The target is immunity protein 22 of a polymorphic toxin system from Actinomycetes.

Target sequence: MGTMVSVRGWLQCDDGQLAQIKEIVEADDPEHTYSGGWAFPARQYNAVRWAFYGGDIRAVSLDWFEERLRQIAQLPASCQDDEYDERPRGLFLVSHDVEGMSEWRVHNGGLAIGLPDGDYHYLDA

Starting nanobody, numbered sequentially along its chain: QWQLVESGGGLVQAGGSLRLSCTASGFTVSDNAMGWYRQTAGNEREWVAFILVSGFTLYADSVKGRFTISRDNAKNTVYLQMNSLKPEDTAVYYCAADQDNSNKKSWGQGTPVTVSS

The two are predicted to dock like this:
Amino acid sequence: MGTMVSVRGWLQCDDGQLAQIKEIVEADDPEHTYSGGWAFPARQYNAVRWAFYGGDIRAVSLDWFEERLRQIAQLPASCQDDEYDERPRGLFLVSHDVEGMSEWRVHNGGLAIGLPDGDYHYLDA
Amino acid sequence: QWQLVESGGGLVQAGGSLRLSCTASGFTVSDNAMGWYRQTAGNEREWVAFILVSGFTLYADSVKGRFTISRDNAKNTVYLQMNSLKPEDTAVYYCAADQDNSNKKSWGQGTPVTVSS
């Protein structure tokens, strides 16, 4: 009912950030309508953790998803080396049934929303 | 230039309380994620508590239920209320501000906290 938006993407983080991401994605979703699209792979053999999303969201609920990502972007590193600030990074492709695709970048403590342009070097920083 | 000034550290007996303050200048505390790290000798700084721009608060497992972070926007100040202190909480506590849309972090000078048994 109403316009749908397909969302798929990923976040890269550390162990402490992953625990906080799990809490953030459940916030303000009392019927668990959209938070079930998150998947959290088991720990691999390095310190990097991942969270993946795949699901359809009604366009009127997209602001809820945006706010989750803005909070996630601000999570501090679990340990701080003075030379490194490893806040979460991610990329989401958001396909609106009517308006087309947008690219949502989680980087540098914020969320940047724009048209896909093929430049992904922000993920290497 | 962004500046952070911590105060409130000191010597306290186990089970006691302290309130740390961090007053900011050059920016507004409510526009940035802010919080506290702590460091013991020979170790990296580890985060303790943060308050996000939205007001969402985060705590390390070791301090949950004992520490509370808050902010007073009128005084441009962030607080860490530390209750039920343990000797393991002995550290230098640093206030930190994470700039939105930047990888820059600003630090205070640190305030030492010693919890004696």

All structures and binding outcomes here are computational predictions, and none has been measured.

## Step 1: L58I/K105Y

In the starting nanobody, L58 in CDR2 lies against target Q20 and L75, while K105 in CDR3 rests on target Q80. The L58I/K105Y variant outperforms the start in silico and becomes the working design.

I58 keeps its neighbours and also reaches target P76, and Y105 hydrogen-bonds to the backbone of target A77. Binder D98 gains a salt bridge to target R87, while several contacts disappear, including the bridge from binder K64 to target E23. A closer fit around target P76 and A77 may explain the gain, though neither mutation can be credited alone.

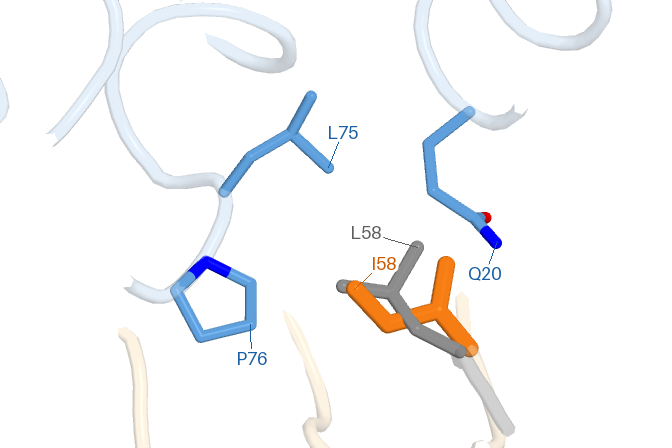
L58I beside target Q20, L75 and P76, with the old side chain gray, the new one orange and target residues blue. Here and below, any dashes link polar atoms that lie close in one sampled model; only those that persist from model to model count as bonds in the text.

## Step 2: Y105W

Y105W replaces the tyrosine that bonds to the backbone of target A77 with a larger aromatic residue. It is predicted to diminish binding, so Y105 stays.

W105 leans on target R87 and loses the A77 bond. Tryptophan has no hydroxyl, and its extra surface apparently does not compensate.

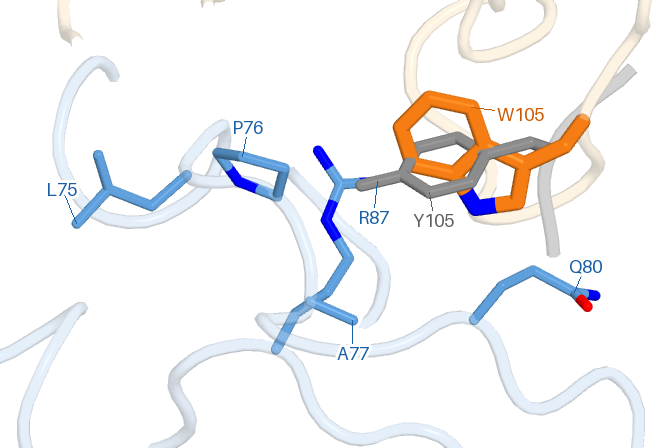
Y105W with target L75, P76, A77, Q80 and R87.

## Step 3: D98E/Y105H

D98E/Y105H lengthens the CDR3 acid paired with target R87 and shrinks the ring that reaches target A77. The pair underperforms in silico and is set aside.

E98 keeps the salt bridge and touches target P76, but H105 only grazes target A77 and C79. As in step 2, losing the tyrosine's hydrogen bond is a plausible cost, although E98 could contribute.

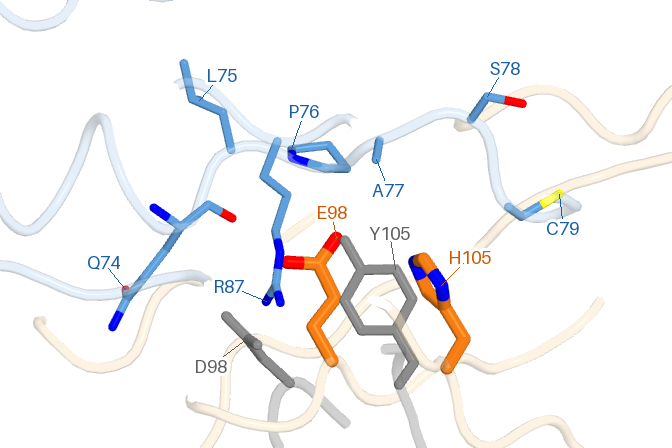
D98E/Y105H with target Q74 through C79 and R87.

## Step 4: D100P

D100P changes a CDR3 residue that has no consistent contact with the target. The mutation is predicted to be advantageous and joins the working design.

P100 makes no lasting contact either, so contacts do not explain the result. Proline restricts backbone motion and may help hold the loop in a suitable shape.

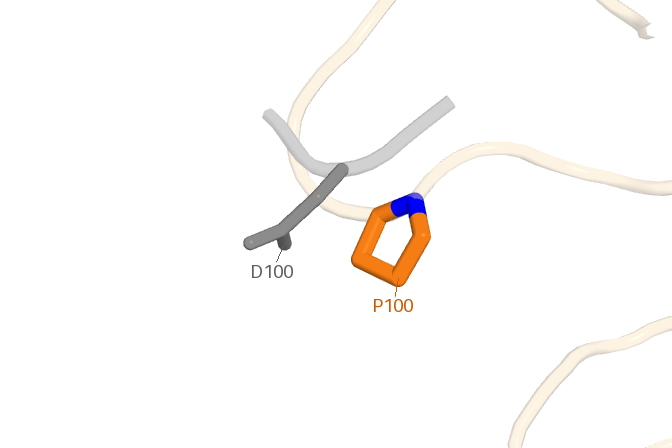
D100P, with no target residue near enough to draw.

## Step 5: S54D/F56Y/D98L/Q99E

In CDR2, S54 hydrogen-bonds to target Q71, and F56 sits against target E23 and I24. In CDR3, D98 pairs with target R87, while Q99 has no stable partner. Together, S54D/F56Y/D98L/Q99E is predicted to boost binding, and all four mutations are kept.

D54 retains the Q71 bond, and Y56 contacts target I24 and Q71. L98 trades the salt bridge for packing against target P76 and R87, and E99 bonds to R87 through its backbone. Binder Y37 also gains contact with target P76, as do binder W47 and Y59 with target Q20. Leucine may suit the proline ring and the hydrocarbon part of arginine, but its share of the gain is unknown.

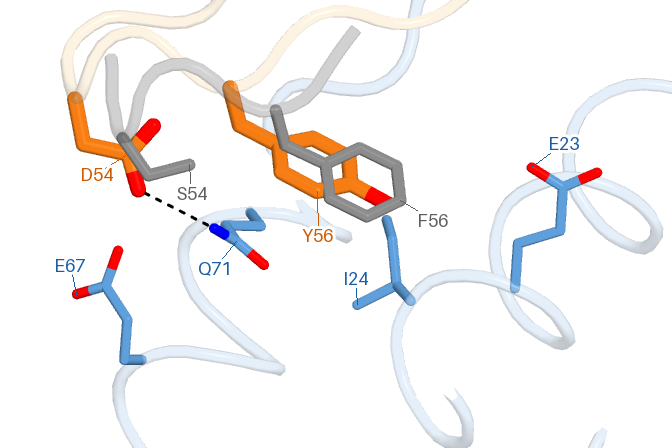
S54D/F56Y with target E23, I24, E67 and Q71.

## Step 6: D54S/N101G

D54S/N101G restores serine opposite target Q71 and removes the side chain of CDR3 residue N101, whose backbone bonds to that of target N108. The variant underperforms by a wide margin in silico and is dropped.

Both positions keep their hydrogen bonds, but neighbouring binder S102 loses its backbone bond to target N108. Glycine may loosen the loop, and the loss of charge at binder position 54 may also matter.

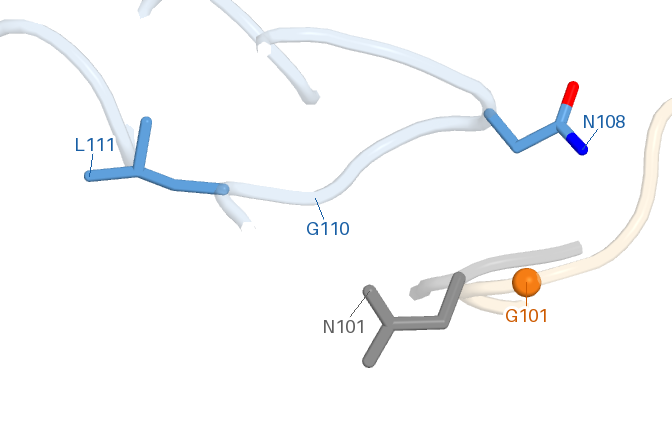
N101G with target N108, G110 and L111.

## Step 7: L52Y

L52 in CDR2 nestles against target Q71 and Q74, both helix residues. L52Y is predicted to be severely damaging, and the working design keeps leucine.

The variant cannot be placed reliably on the target, so its contacts are unknown. The likely explanation is that a long, rigid tyrosine does not fit the space leucine fills.

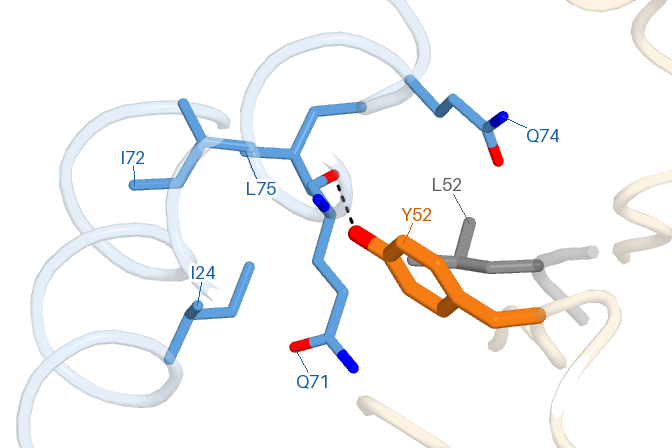
L52Y with target I24, Q71, I72, Q74 and L75.

## Step 8: D54S/N101D

D54S/N101D again alters the binder residues bonded to target Q71 and N108, this time placing an acid at 101. Predicted binding diminishes sharply, and neither mutation is retained.

No dependable model of the complex emerges. Sharing D54S with step 6 makes that reversion a suspect, but both variants also lose binder N101, so the causes cannot be separated.

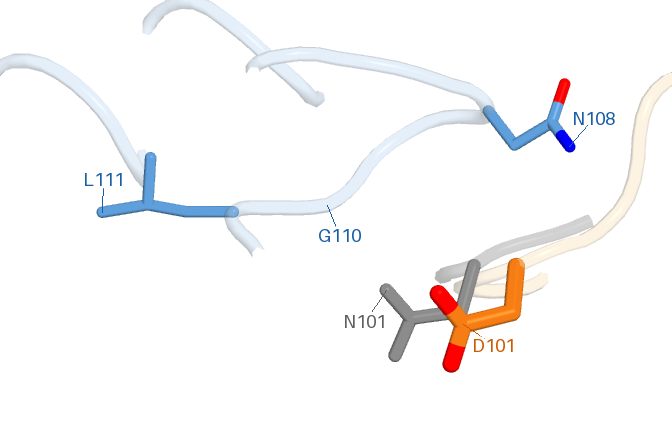
N101D with target N108, G110 and L111.

## Step 9: V53I/E99R

V53 in CDR2 touches target Q74 and bonds to it through the binder backbone, while the backbone of binder E99 bonds to target R87. V53I/E99R outperforms the working design in silico and replaces it.

I53 and R99 make the same contacts as their predecessors. Elsewhere, binder I58 loses target L75, and binder Y59 loses its bond to target Q20. None of this explains the gain. Isoleucine might cover Q74 more fully, or the added positive charge might suit this acidic target.

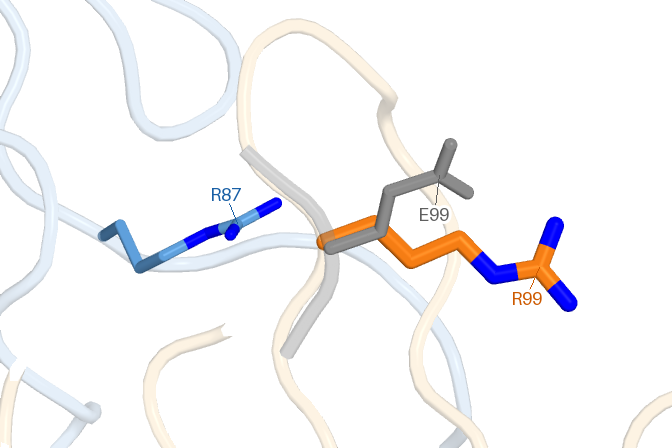
E99R beside target R87.

## Step 10: N103D

N103 in CDR3 only brushes target D85, R87 and N108. N103D is predicted to be tolerated, with essentially no change, and the working design keeps asparagine.

D103 stays just as peripheral, probably too loosely engaged for its charge to matter.

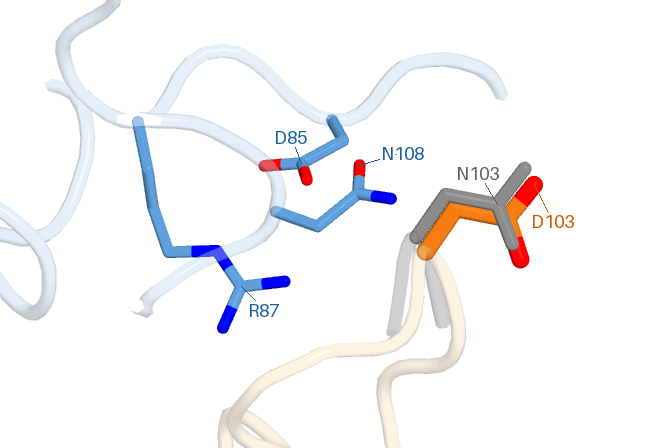
N103D with target D85, R87 and N108.

## Step 11: Y56W/L98V/P100F/S102I

Binder Y56 lies on target I24 and Q71, and binder L98 on target P76 and R87. Further along CDR3, P100 skims target R87, N108 and G109, and S102 makes backbone bonds to target R87 and N108. Y56W/L98V/P100F/S102I is predicted to diminish binding greatly and is discarded.

W56 extends to target A27 and F100 settles on target G109. However, V98 and binder W47 lose target P76, and I102 loses the N108 bond. These losses may outweigh the added aromatic contact, though no single mutation can be blamed.

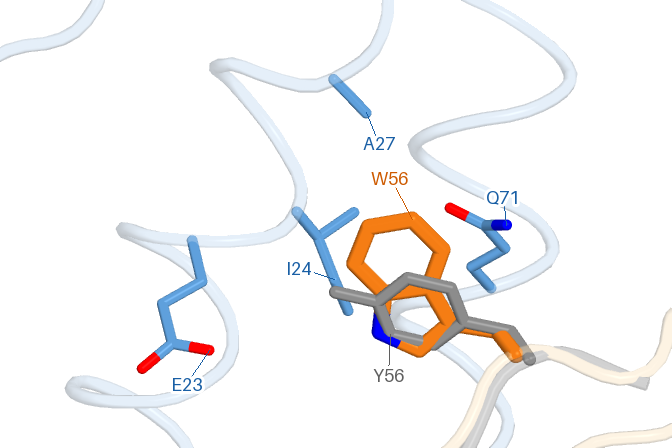
Y56W with target E23, I24, A27 and Q71.

## Step 12: L98N/K104R

L98N/K104R replaces the leucine against target P76 and R87 with a polar residue, and changes a CDR3 lysine that has no regular partner. The combination is predicted to be damaging and is not adopted.

N98 hydrogen-bonds to target R87 and the backbone of target Q74 but gives up P76, while R104 scarcely reaches R87. New hydrogen bonds must repay the cost of shedding water, and here they may be worth less than the nonpolar contact they replace.

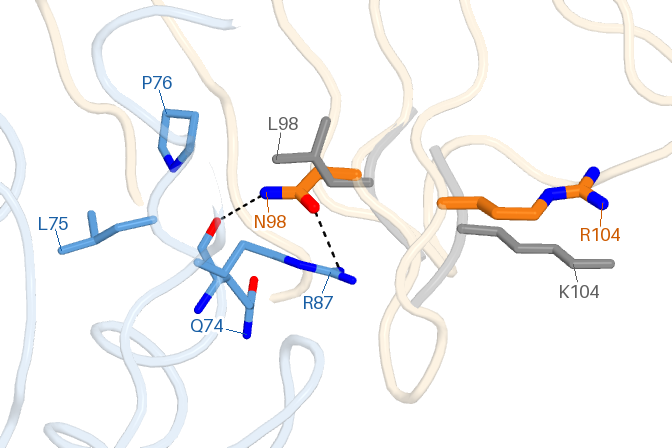
L98N/K104R with target Q74, L75, P76 and R87.

## Step 13: I53G

I53G removes the binder side chain that covers target Q74. In silico, this variant underperforms heavily, so I53 remains.

G53 preserves the backbone bond to Q74 but loses the packing. Because this mutation comes alone, it ties the loss to position 53, probably through the missing contact, the added flexibility or both.

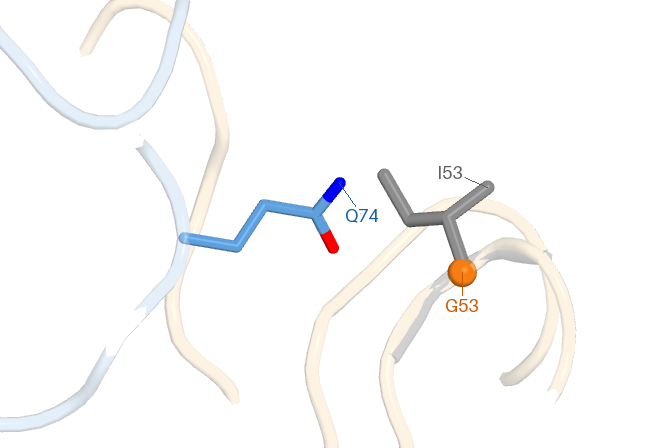
I53G beside target Q74.

## Step 14: L52Y/Y59S/R99E/S102N

In CDR2, L52 contacts target Q71 and Q74, and Y59 lightly touches target Q20. In CDR3, the backbones of R99 and S102 bond to target R87, with S102 also bonding to target N108. L52Y/Y59S/R99E/S102N is predicted to be highly damaging, leaving the working design unchanged.

The modelled placement is too uncertain to interpret. L52Y alone has the same effect in step 7 and could account for this one, so little can be learned about the other mutations.

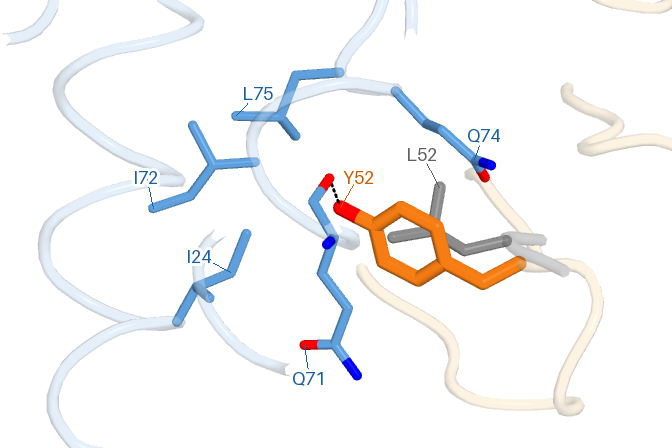
L52Y amid target I24, Q71, I72, Q74 and L75.

## Step 15: I53T/S102L

I53T/S102L puts a hydroxyl against target Q74 and enlarges the serine whose backbone bonds to target R87 and N108. This pair underperforms in silico and is not carried forward.

T53 keeps its Q74 contacts and adds a hydrogen bond, whereas L102 loses the N108 bond. I102 does the same in step 11, suggesting that bulky nonpolar residues here disturb the backbone pairing. An effect of T53 remains possible.

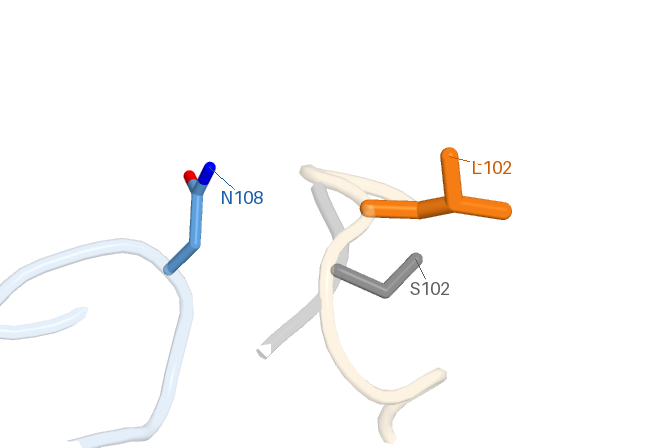
S102L beside target N108.

## Step 16: Y59Q

Y59Q replaces a CDR2 tyrosine in glancing contact with target Q20. The mutation is predicted to be neutral, and the working design retains Y59.

Q59 is similarly marginal to the interface, which suggests that the aromatic ring contributes little.

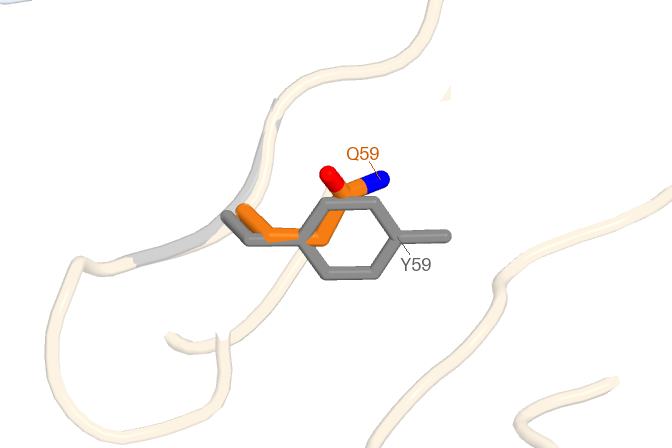
Y59Q, with no target residue within drawing distance.

## The final design and what the target favors

The best design overall comes from step 9 and carries V53I/S54D/F56Y/L58I/D98L/Q99R/D100P/K105Y. It far outperforms the start in silico, and its interface is modelled with confidence.

Final sequence: QWQLVESGGGLVQAGGSLRLSCTASGFTVSDNAMGWYRQTAGNEREWVAFILIDGYTIYADSVKGRFTISRDNAKNTVYLQMNSLKPEDTAVYYCAALRPNSNKYSWGQGTPVTVSS

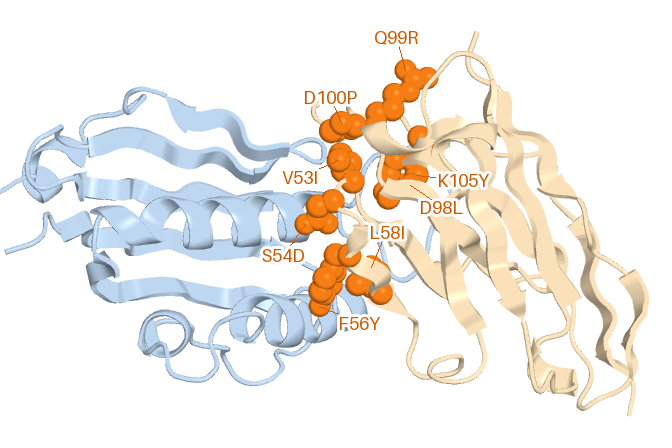
The final complex, with the target pale blue, the binder pale orange and side chains that differ from the start as orange spheres.

Against the target helices, the predictions favor close-fitting aliphatic residues in CDR2: L52 on target Q71 and Q74, and I53 on Q74. Single mutations argue strongly against tyrosine at 52 and glycine at 53. With support only from combined changes, they also favor binder D54 bonding to target Q71, aromatic Y56 over target I24 and Q71, and branched I58 against target Q20 and P76.

The target loop from P76 to Q80 meets the binder's aromatic Y37, W47, F50 and W107, with backbone bonds from binder R45 and W47. Binder K64 pairs with target E23. These positions carry much of the modelled interface, but alternatives to them are untested.

In CDR3, the predictions favor leucine at 98 to span target P76 and R87, proline at 100, and tyrosine over tryptophan or histidine at 105, which finally rests on target Q80, D85 and R87. They also favor keeping binder R99, N101 and the small S102, whose backbones bond to target R87 or N108, while binder positions 59 and 103 appear more permissive. Changes that sacrifice packing on target P76 or backbone pairing with target N108 look best avoided, even when they add contacts elsewhere.